# Substitutions in a minibinder against a Methanomicrobium DUF2124 family protein

Target, a DUF2124 family protein from Methanomicrobium: MQEIERYDGITGLLRPFKKYLEDLKLPAGSQVVFYGCSGTCLPIVELLAYAARTLPCRFIFVPFLSEEKAVCLEQVEDIGMQTVSRKTCGSDGAGGADGSCGACEPIKLDAAVAVIMGGLSMKSTGIPVADALKVISKYDCKRVGVCFMGFLEKEGWADALDLDLLIDATISPVRVLKKQD

Starting minibinder: DKEVVKRLRDRLIVIIIMSKNKKLKKMARDILEDFEKTKDVKKLYKQMKKLNKILLDVLDNDEDDSN

Computed backbone of the complex, before any changes:
Amino acid sequence: MQEIERYDGITGLLRPFKKYLEDLKLPAGSQVVFYGCSGTCLPIVELLAYAARTLPCRFIFVPFLSEEKAVCLEQVEDIGMQTVSRKTCGSDGAGGADGSCGACEPIKLDAAVAVIMGGLSMKSTGIPVADALKVISKYDCKRVGVCFMGFLEKEGWADALDLDLLIDATISPVRVLKKQD
Amino acid sequence: DKEVVKRLRDRLIVIIIMSKNKKLKKMARDILEDFEKTKDVKKLYKQMKKLNKILLDVLDNDEDDSN
């Protein structure tokens, strides 16, 4: 992969993502599917989807590679993008005392863009890159990686998944300050 | 919902760490600090609405964090 742009700050994460999706000219209803670690990547995924919120796409989050657990990302008044259960769109499920619905059909995935969050490539997940490749190879999709500290490249995922775009944020400079005197 | 509040707190932290825009960074920090003191969820939601408008303004304008 070749570096085409370099940014400093959060706009370097969000603008290239939005721009890439705009340039694809995706048909209305096209799915943008994020694959990421539960909880830890969600703030980033929510910001990415929010930046692209005006596009006529469906934003979907899949925890790790478990496509049966896919949830939608939707704009919620005041707070921006948030994962929502498909079950809330028909809250007439009588069994859920906690407001969650157990009986809704899984989301039928047909990704136009697969977004691989870098946290999946960490060795602690135990996920082989071959499993990620198998999952996304089911779709005729563009493959986007979003990561920090070069993890997708360092773990060989960027090459193995043949990513079309990689957005990578690094922490630099790291300042070390010590009491003197 | 406690889950929503947790995600908003995490989102504020990401914005504080990653933003180079001084207004956006300061607003995100002020919101987080105020919520940690008051635990006022309704105020948090109102403040998040304002923060989101500034975030979009930063993203849509020619002002650029890139160097």
């Amino acid at each position: 992969m070749q570096e085409i742009e370099r940014y400093d700050g959060i706009t370097g994460l969000l603008r290239p993502f939005k721009k890439y999706l705009e340039d694809l000219k995706l048909p209305a209803g096209s799915q943008v599917v994020f694959y990421g670690c539960s909880g830890t990547c969600l703030p980033i995924v929510e910001l990415l989807a929010y930046a692209a919120r005006t596009l006529p796409c469906r934003f979907i989050f899949v925890p790790f590679l478990s496509e049966e657990k896919a949830v939608c990302l939707e704009q919620v008044e005041d707070i921006g993008m948030q994962t929502v259960s498909r079950k809330t769109c028909g809250s007439d499920g009588a069994g859920g005392a906690d407001g969650s619905c157990g009986a809704c059909e899984p989301i039928k995935l047909d990704a136009a863009v697969a977004v691989i969050m870098g946290g999946l490539s960490m060795k602690s997940t135990g996920i082989p890159v071959a499993d990620a490749l198998k999952v996304i190879s089911k779709y005729d999709c563009k493959r986007v990686g979003v990561c920090f500290m070069g993890f997708l490249e360092k773990e060989g995922w960027a090459d193995a998944l043949d990513l079309d775009l990689l957005i990578d944020a690094t922490i630099s400079p790291v300042r070390v300050l010590k009491k003197q005197d | 919902d406690k889950e929503v509040v947790k995600r908003l707190r995490d989102r504020l932290i990401v914005i504080i760490i990653m933003s180079k825009n001084k207004k956006l960074k300061k607003m995100a920090r002020d919101i987080l600090e105020d919520f940690e003191k008051t635990k006022d969820v309704k105020k948090l939601y109102k403040q998040m609405k304002k923060l989101n408008k500034i975030l979009l303004d930063v993203l849509d304008n020619d002002e650029d964090d890139s160097n």

All complexes described here were modeled, and every binding outcome is a prediction rather than a measurement.

1. Candidate R7K/M18A/Y45F/N67G ranked lower than its parent, the starting design. Binder Met18 had packed against target Ile10, Leu13 and Phe148, whereas alanine reached only Ile10, keeping the backbone hydrogen bond there. Lys7 lacked the arginine's salt bridge to target Glu46, and binder Lys20 lost its own to target Asp8. Phe45 still met target Ile79, and position 67 stayed free. Reduced nonpolar burial plausibly contributed, although no substitution was isolated.

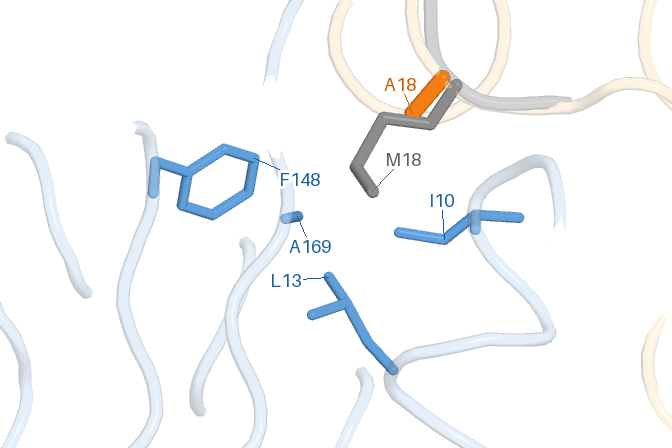
M18A beside target Ile10, Leu13, Phe148 and Ala169, with the old side chain gray, the new one orange and target residues blue. The close-ups each come from a single predicted structure, whose polar contacts are dashed; the text goes by what most predictions agree on, which may be fewer bonds.

2. With S19R/D64Q, the candidate ranked far lower and could not be placed confidently on the target. In the parent, binder Ser19 had grazed target Ile10, and binder Asp64 had formed a salt bridge with target Arg15. Arginine may have crowded the former site, while neutral glutamine could not supply the charge pairing.

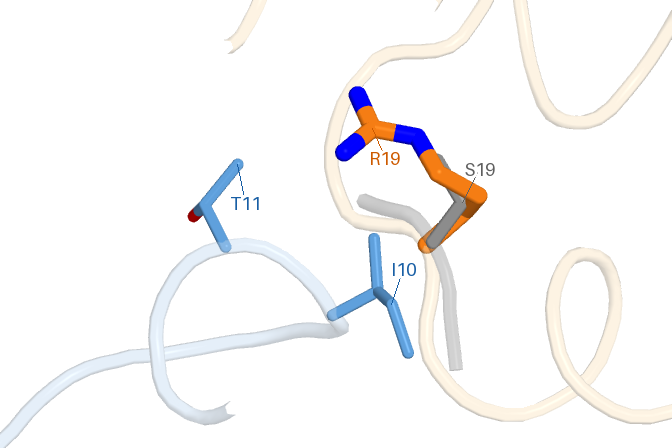
S19R near target Ile10 and Thr11.

3. R7S/N52D/D65E was predicted to bind much more weakly, and gave no reliable complex. Binder Arg7 had engaged target Glu46 and Thr83, while binder Asp65 had only skimmed the target from Asp8 to Thr11. Binder Asn52 had packed on target Tyr50 and hydrogen-bonded to the backbone of target Asp78. Replacing that neutral amide with a charged group beside an acidic residue was one possible cause.

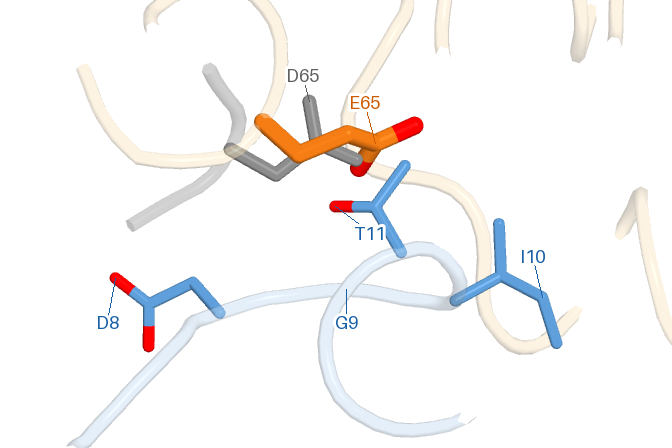
D65E near target Asp8, Gly9, Ile10 and Thr11.

4. The D1S/R7T candidate ranked higher and became the parent. Position 1 made no lasting contact in either form. In the binder's first helix, Thr7 gave up the arginine's salt bridge but packed against target Leu42 and Glu46 and hydrogen-bonded to target Glu46 and Gln82. A compact side chain offering both a methyl and a hydroxyl seemed to suit this mixed surface, making R7T the likelier contributor. Binder Ile15 meanwhile lost contact with target Leu47.

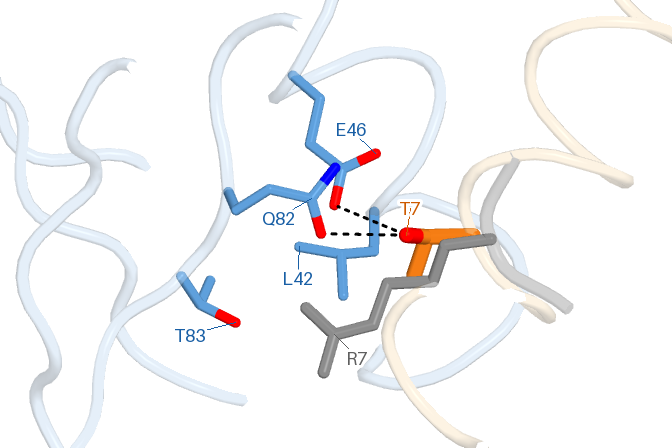
R7T among target Leu42, Glu46, Gln82 and Thr83.

5. V4L/K49I/D62E/D64S ranked much worse than the new parent. Binder Leu4 and Glu62 made fuller contact with target Gln82 and Arg15, respectively, and Ser64 lost an already faint contact. Ile49 still packed on target Asp78 but could not form the lysine's salt bridge, and binder Thr7 lost its hydrogen bond to target Gln82. The added packing apparently failed to offset the polar losses, though these did not clearly explain so large a drop.

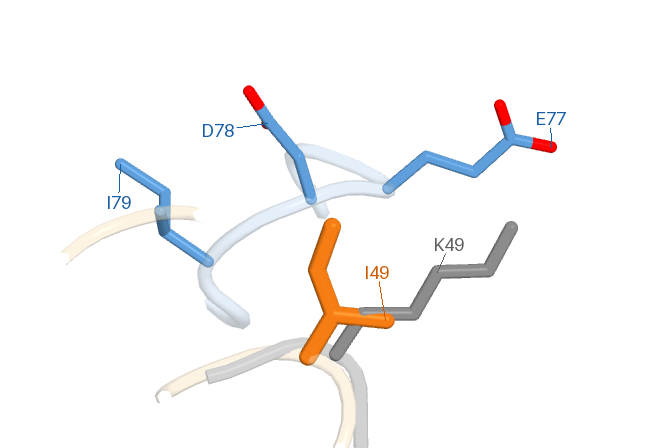
K49I beside target Glu77, Asp78 and Ile79.

6. Predicted binding was far weaker for R11E/S19F/K20R/D60E, whose position on the target was uncertain. Binder Arg11 had packed on target Leu47, paired with target Glu46 and hydrogen-bonded to the backbone of target Ile79 and Met81. Glutamate would face a like charge and could not donate those bonds, making it the leading suspect. Binder Lys20 had paired with target Asp8, which arginine could in principle also do, while positions 19 and 60 had been marginal.

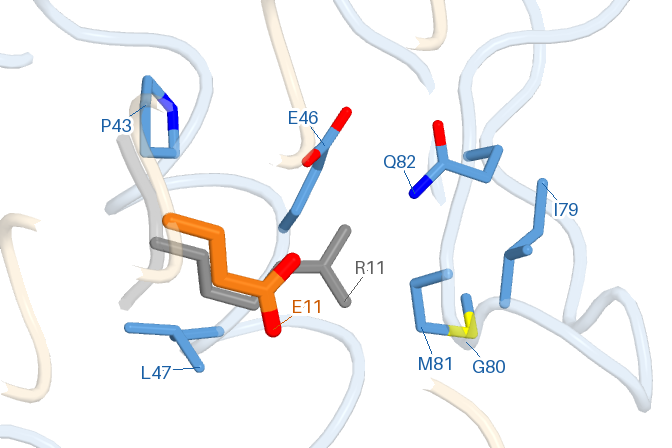
R11E with target Pro43, Glu46, Leu47 and Ile79 through Gln82.

7. Candidate V14I/K49A/N52R ranked far lower and lacked a dependable binding mode. Binder Val14 had rested against target Ile44 and Leu47, where an extra methyl group may not have fitted. Alanine removed the charge with which binder Lys49 had met target Asp78. Arg52 replaced a short amide bonded to the backbone of target Asp78 and Ile79, and may have been too long to preserve that arrangement.

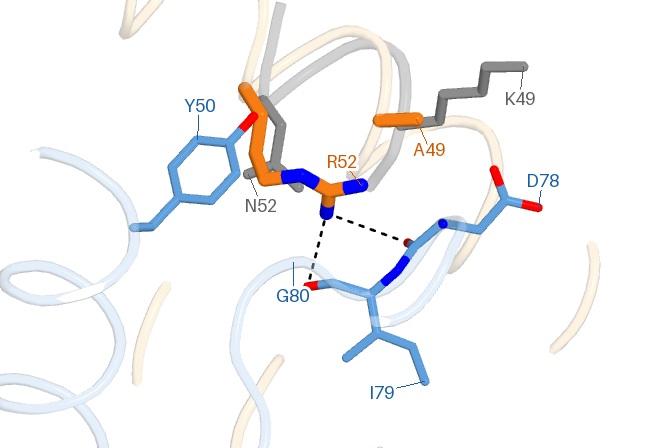
N52R and K49A near target Tyr50, Asp78, Ile79 and Gly80.

8. K2S/K50G/S66H was predicted to bind more tightly, and all three substitutions were carried forward. Binder positions 2 and 50 had no steady contact before or after. In the binder's tail, Ser66 had also been free, but the larger histidine ring packed against target Tyr7 and Asp8, which may have accounted for the gain. Binder Lys49 lost its salt bridge to target Asp78, suggesting that this pairing was dispensable.

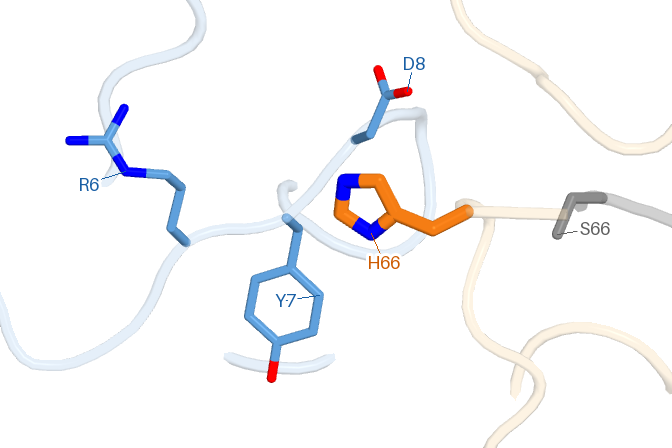
S66H near target Arg6, Tyr7 and Asp8, with the parent binder superimposed on the candidate's pose.

9. For R11K/S19A the ranking was essentially unchanged, and the parent was kept. Binder Lys11 preserved the salt bridge to target Glu46, the packing on Leu47 and the hydrogen bond to the Met81 backbone. It lost the bond to target Ile79 but added packing on target Pro43. Ala19, like serine, just brushed target Ile10. A long cationic side chain at 11 and a small one at 19 thus appeared sufficient.

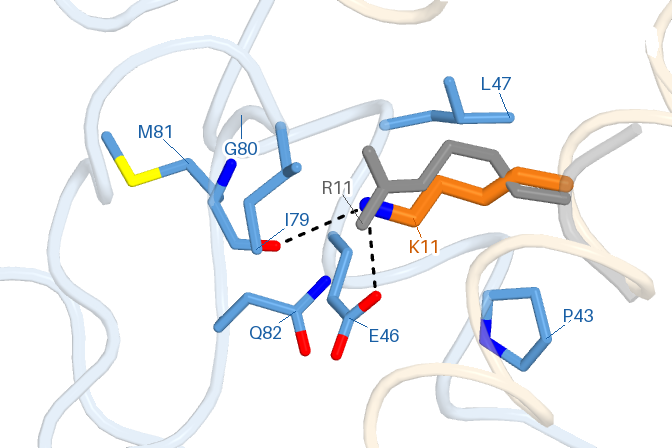
R11K with target Pro43, Glu46, Leu47 and Ile79 through Gln82.

10. The L8F/V14Y/L56R/D65K candidate ranked much worse, with no convincing placement. Binder Leu8 had packed on target Ile79, and binder Val14 on target Ile44 and Leu47, so aromatic rings may have overfilled these sites. Binder Leu56 had lain against target Tyr50 and Arg53, where arginine risked charge repulsion. D65K also reversed a charge beside target Thr11. Any of these could have contributed.

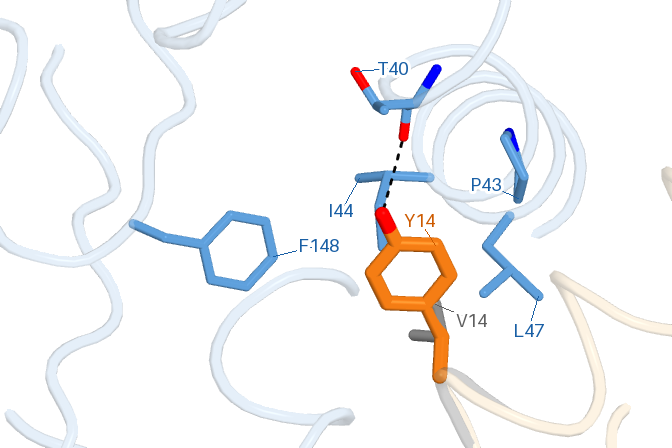
V14Y among target Thr40, Pro43, Ile44, Leu47 and Phe148.

11. D10G/K39G/N61G/D65E ranked better and replaced the parent. Binder Asp65 had merely packed on target Thr11. Glutamate, longer by a methylene, also reached target Gly9 and hydrogen-bonded to both the backbone and side chain of Thr11. Gly10 largely withdrew from target Pro43, which binder Arg11 now contacted, while Gly61 grazed target Arg15 and Gly39 stayed free. Better anchoring of the tail was a plausible explanation, although D65E had not rescued candidate 3 and was never tested alone.

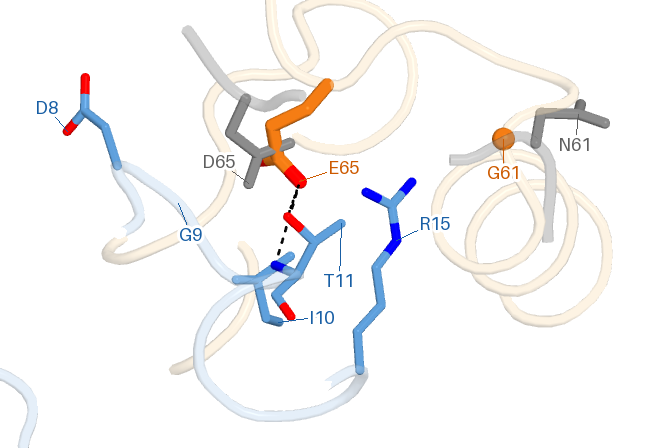
D65E and N61G near target Asp8 through Thr11 and Arg15.

12. Against this parent, M48N/L55G/E65D/H66A was predicted to bind far more weakly, and no trustworthy pose emerged. The substitutions shortened binder Glu65 and removed the ring of binder His66, which in the parent hydrogen-bonded to target Asp8. Gly55 took away the leucine that packed on target Tyr50 and may also have loosened the binder's third helix. Binder Met48 had been peripheral. Since earlier parents had managed with Asp65, that reversion alone seemed an unlikely cause.

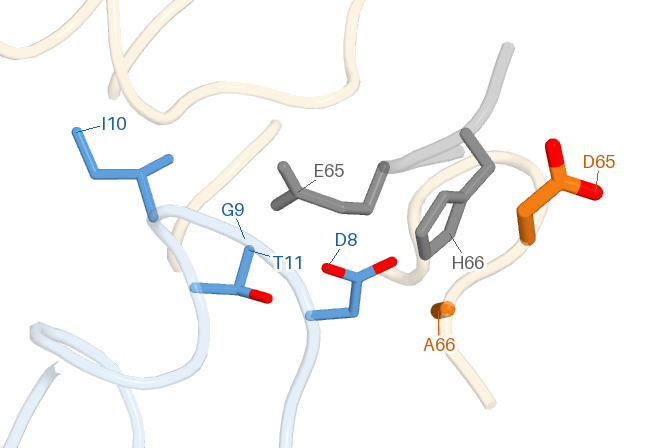
E65D and H66A near target Asp8 through Thr11, with the candidate superimposed on the parent's pose.

13. Y45H/L55A ranked far lower, without a well-defined complex. Both substitutions lay in the binder's third helix, where Tyr45 had packed on target Ile79 and Leu55 on target Tyr50. Histidine is smaller and more polar than tyrosine, and alanine has little of leucine's reach. Lost hydrophobic contact was a reasonable inference, consistent with the candidate carrying Gly55.

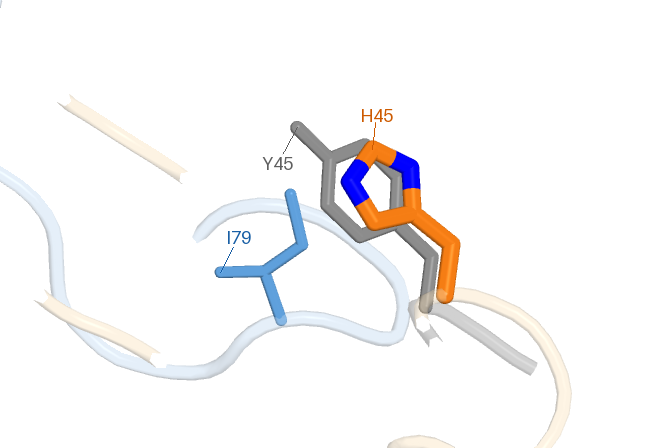
Y45H beside target Ile79.

14. A much worse ranking followed V4E/L8Y/K20L, for which the pose was unresolved. Glu4 introduced a charge where binder Val4 had packed on target Gln82, and Leu20 could not replace the lysine's salt bridge to target Asp8. Tyr8, like phenylalanine earlier, put a ring where leucine had fitted against target Ile79. This hinted at limited room, though neither aromatic residue was tried alone.

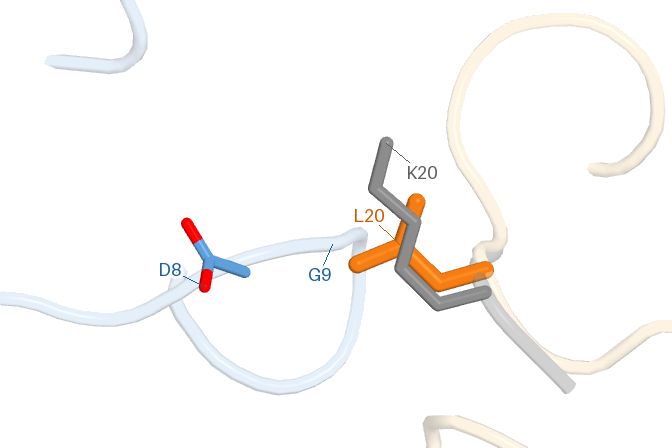
K20L near target Asp8 and Gly9.

15. Candidate R11P/L59Y was predicted to bind much more weakly and had no credible placement. Proline removed binder Arg11's charge pairing with target Glu46 and, lacking a backbone NH, probably disturbed the first helix. Binder Leu59 had nestled among target Thr11, Leu14 and Ala51, with its backbone hydrogen-bonded to target Arg15. Tyrosine may have been too bulky for that site.

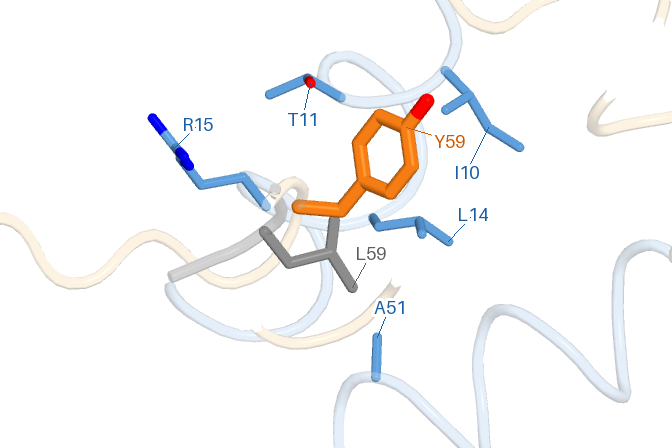
L59Y among target Ile10, Thr11, Leu14, Arg15 and Ala51.

16. R11H/M48F/V58F/E65K ranked far worse, and its complex could not be modeled with confidence. Histidine, shorter and mostly neutral, was unlikely to pair with target Glu46 as binder Arg11 or Lys11 had. Lys65 could not accept hydrogen bonds from target Thr11 as glutamate could. The phenylalanines added bulk where binder Met48 had skimmed target Asp78 and Ile79 and where the backbone of binder Val58 had bonded to target Arg15.

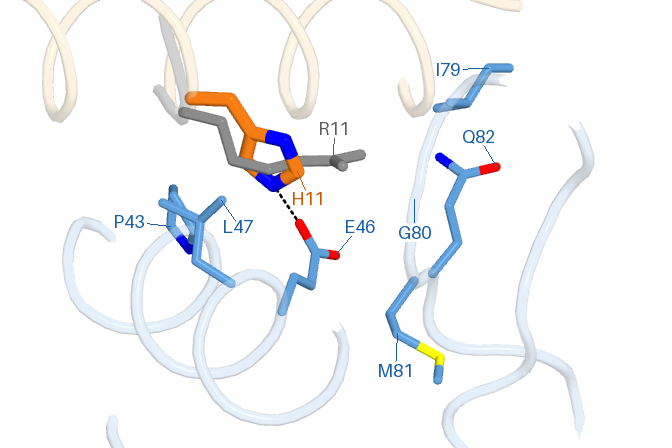
R11H with target Pro43, Glu46, Leu47 and Ile79 through Gln82.

17. With M18A/S19Y, the candidate ranked much lower. As in candidate 1, binder Ala18 kept its contacts with target Ile10 but lost target Leu13 and Phe148. Tyr19 gained packing on target Ile10, Thr11 and Leu14, and the backbone of binder Gly61 bonded to target Arg15. However, binder Leu59 lost contact with target Thr11, and binder Glu65 lost both target Gly9 and its bond to the Thr11 backbone. The ring seemed to displace existing contacts without replacing the methionine's.

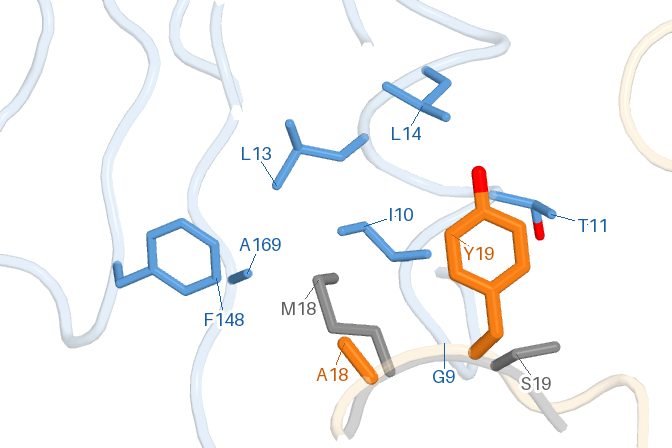
M18A and S19Y among target Gly9, Ile10, Thr11, Leu13, Leu14, Phe148 and Ala169.

The best design overall was candidate 11, carrying D1S/K2S/R7T/D10G/K39G/K50G/N61G/D65E/S66H. It ranked far higher than the starting design, and its interface was predicted with confidence.

Final sequence: SSEVVKTLRGRLIVIIIMSKNKKLKKMARDILEDFEKTGDVKKLYKQMKGLNKILLDVLDGDEDEHN

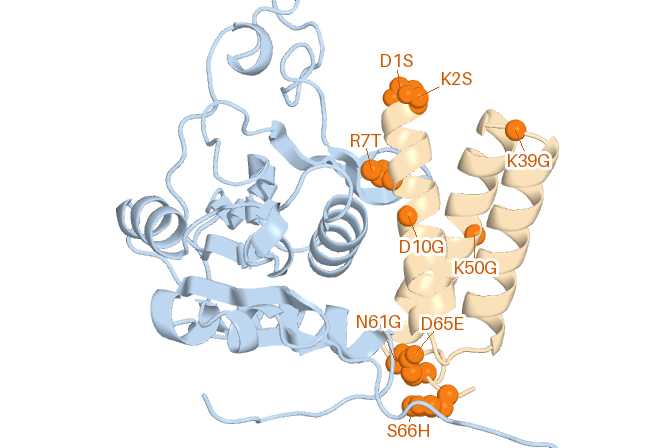
The whole final complex, with the target pale blue, the binder pale orange and side chains that differ from the start as orange spheres.

For this target, the predictions favored a hydrophobic face spread over the binder's first and third helices, though grouped substitutions left individual contributions uncertain. Binder Val14 covered target Ile44 and Leu47, and Met18 reached target Ile10, Leu13 and Phe148. Binder Leu8 and Tyr45 met target Ile79, Leu55 and Leu56 lay on target Tyr50, and Leu59 sat among target Thr11, Leu14 and Ala51.

Among polar contacts, the predictions favored arginine or lysine at binder position 11 opposite target Glu46, threonine at 7 near target Glu46 and Gln82, lysine at 20 facing target Asp8, and a neutral amide at 52 beside the target Asp78 backbone. In the binder's tail, they favored glutamate at 65 against target Thr11 and histidine at 66 against target Asp8. They disfavored candidates that lost the positive charge at 11 or introduced one at 65, trimmed the side chain at 18 or 55, or placed bulky residues at 8, 14, 19 or 59.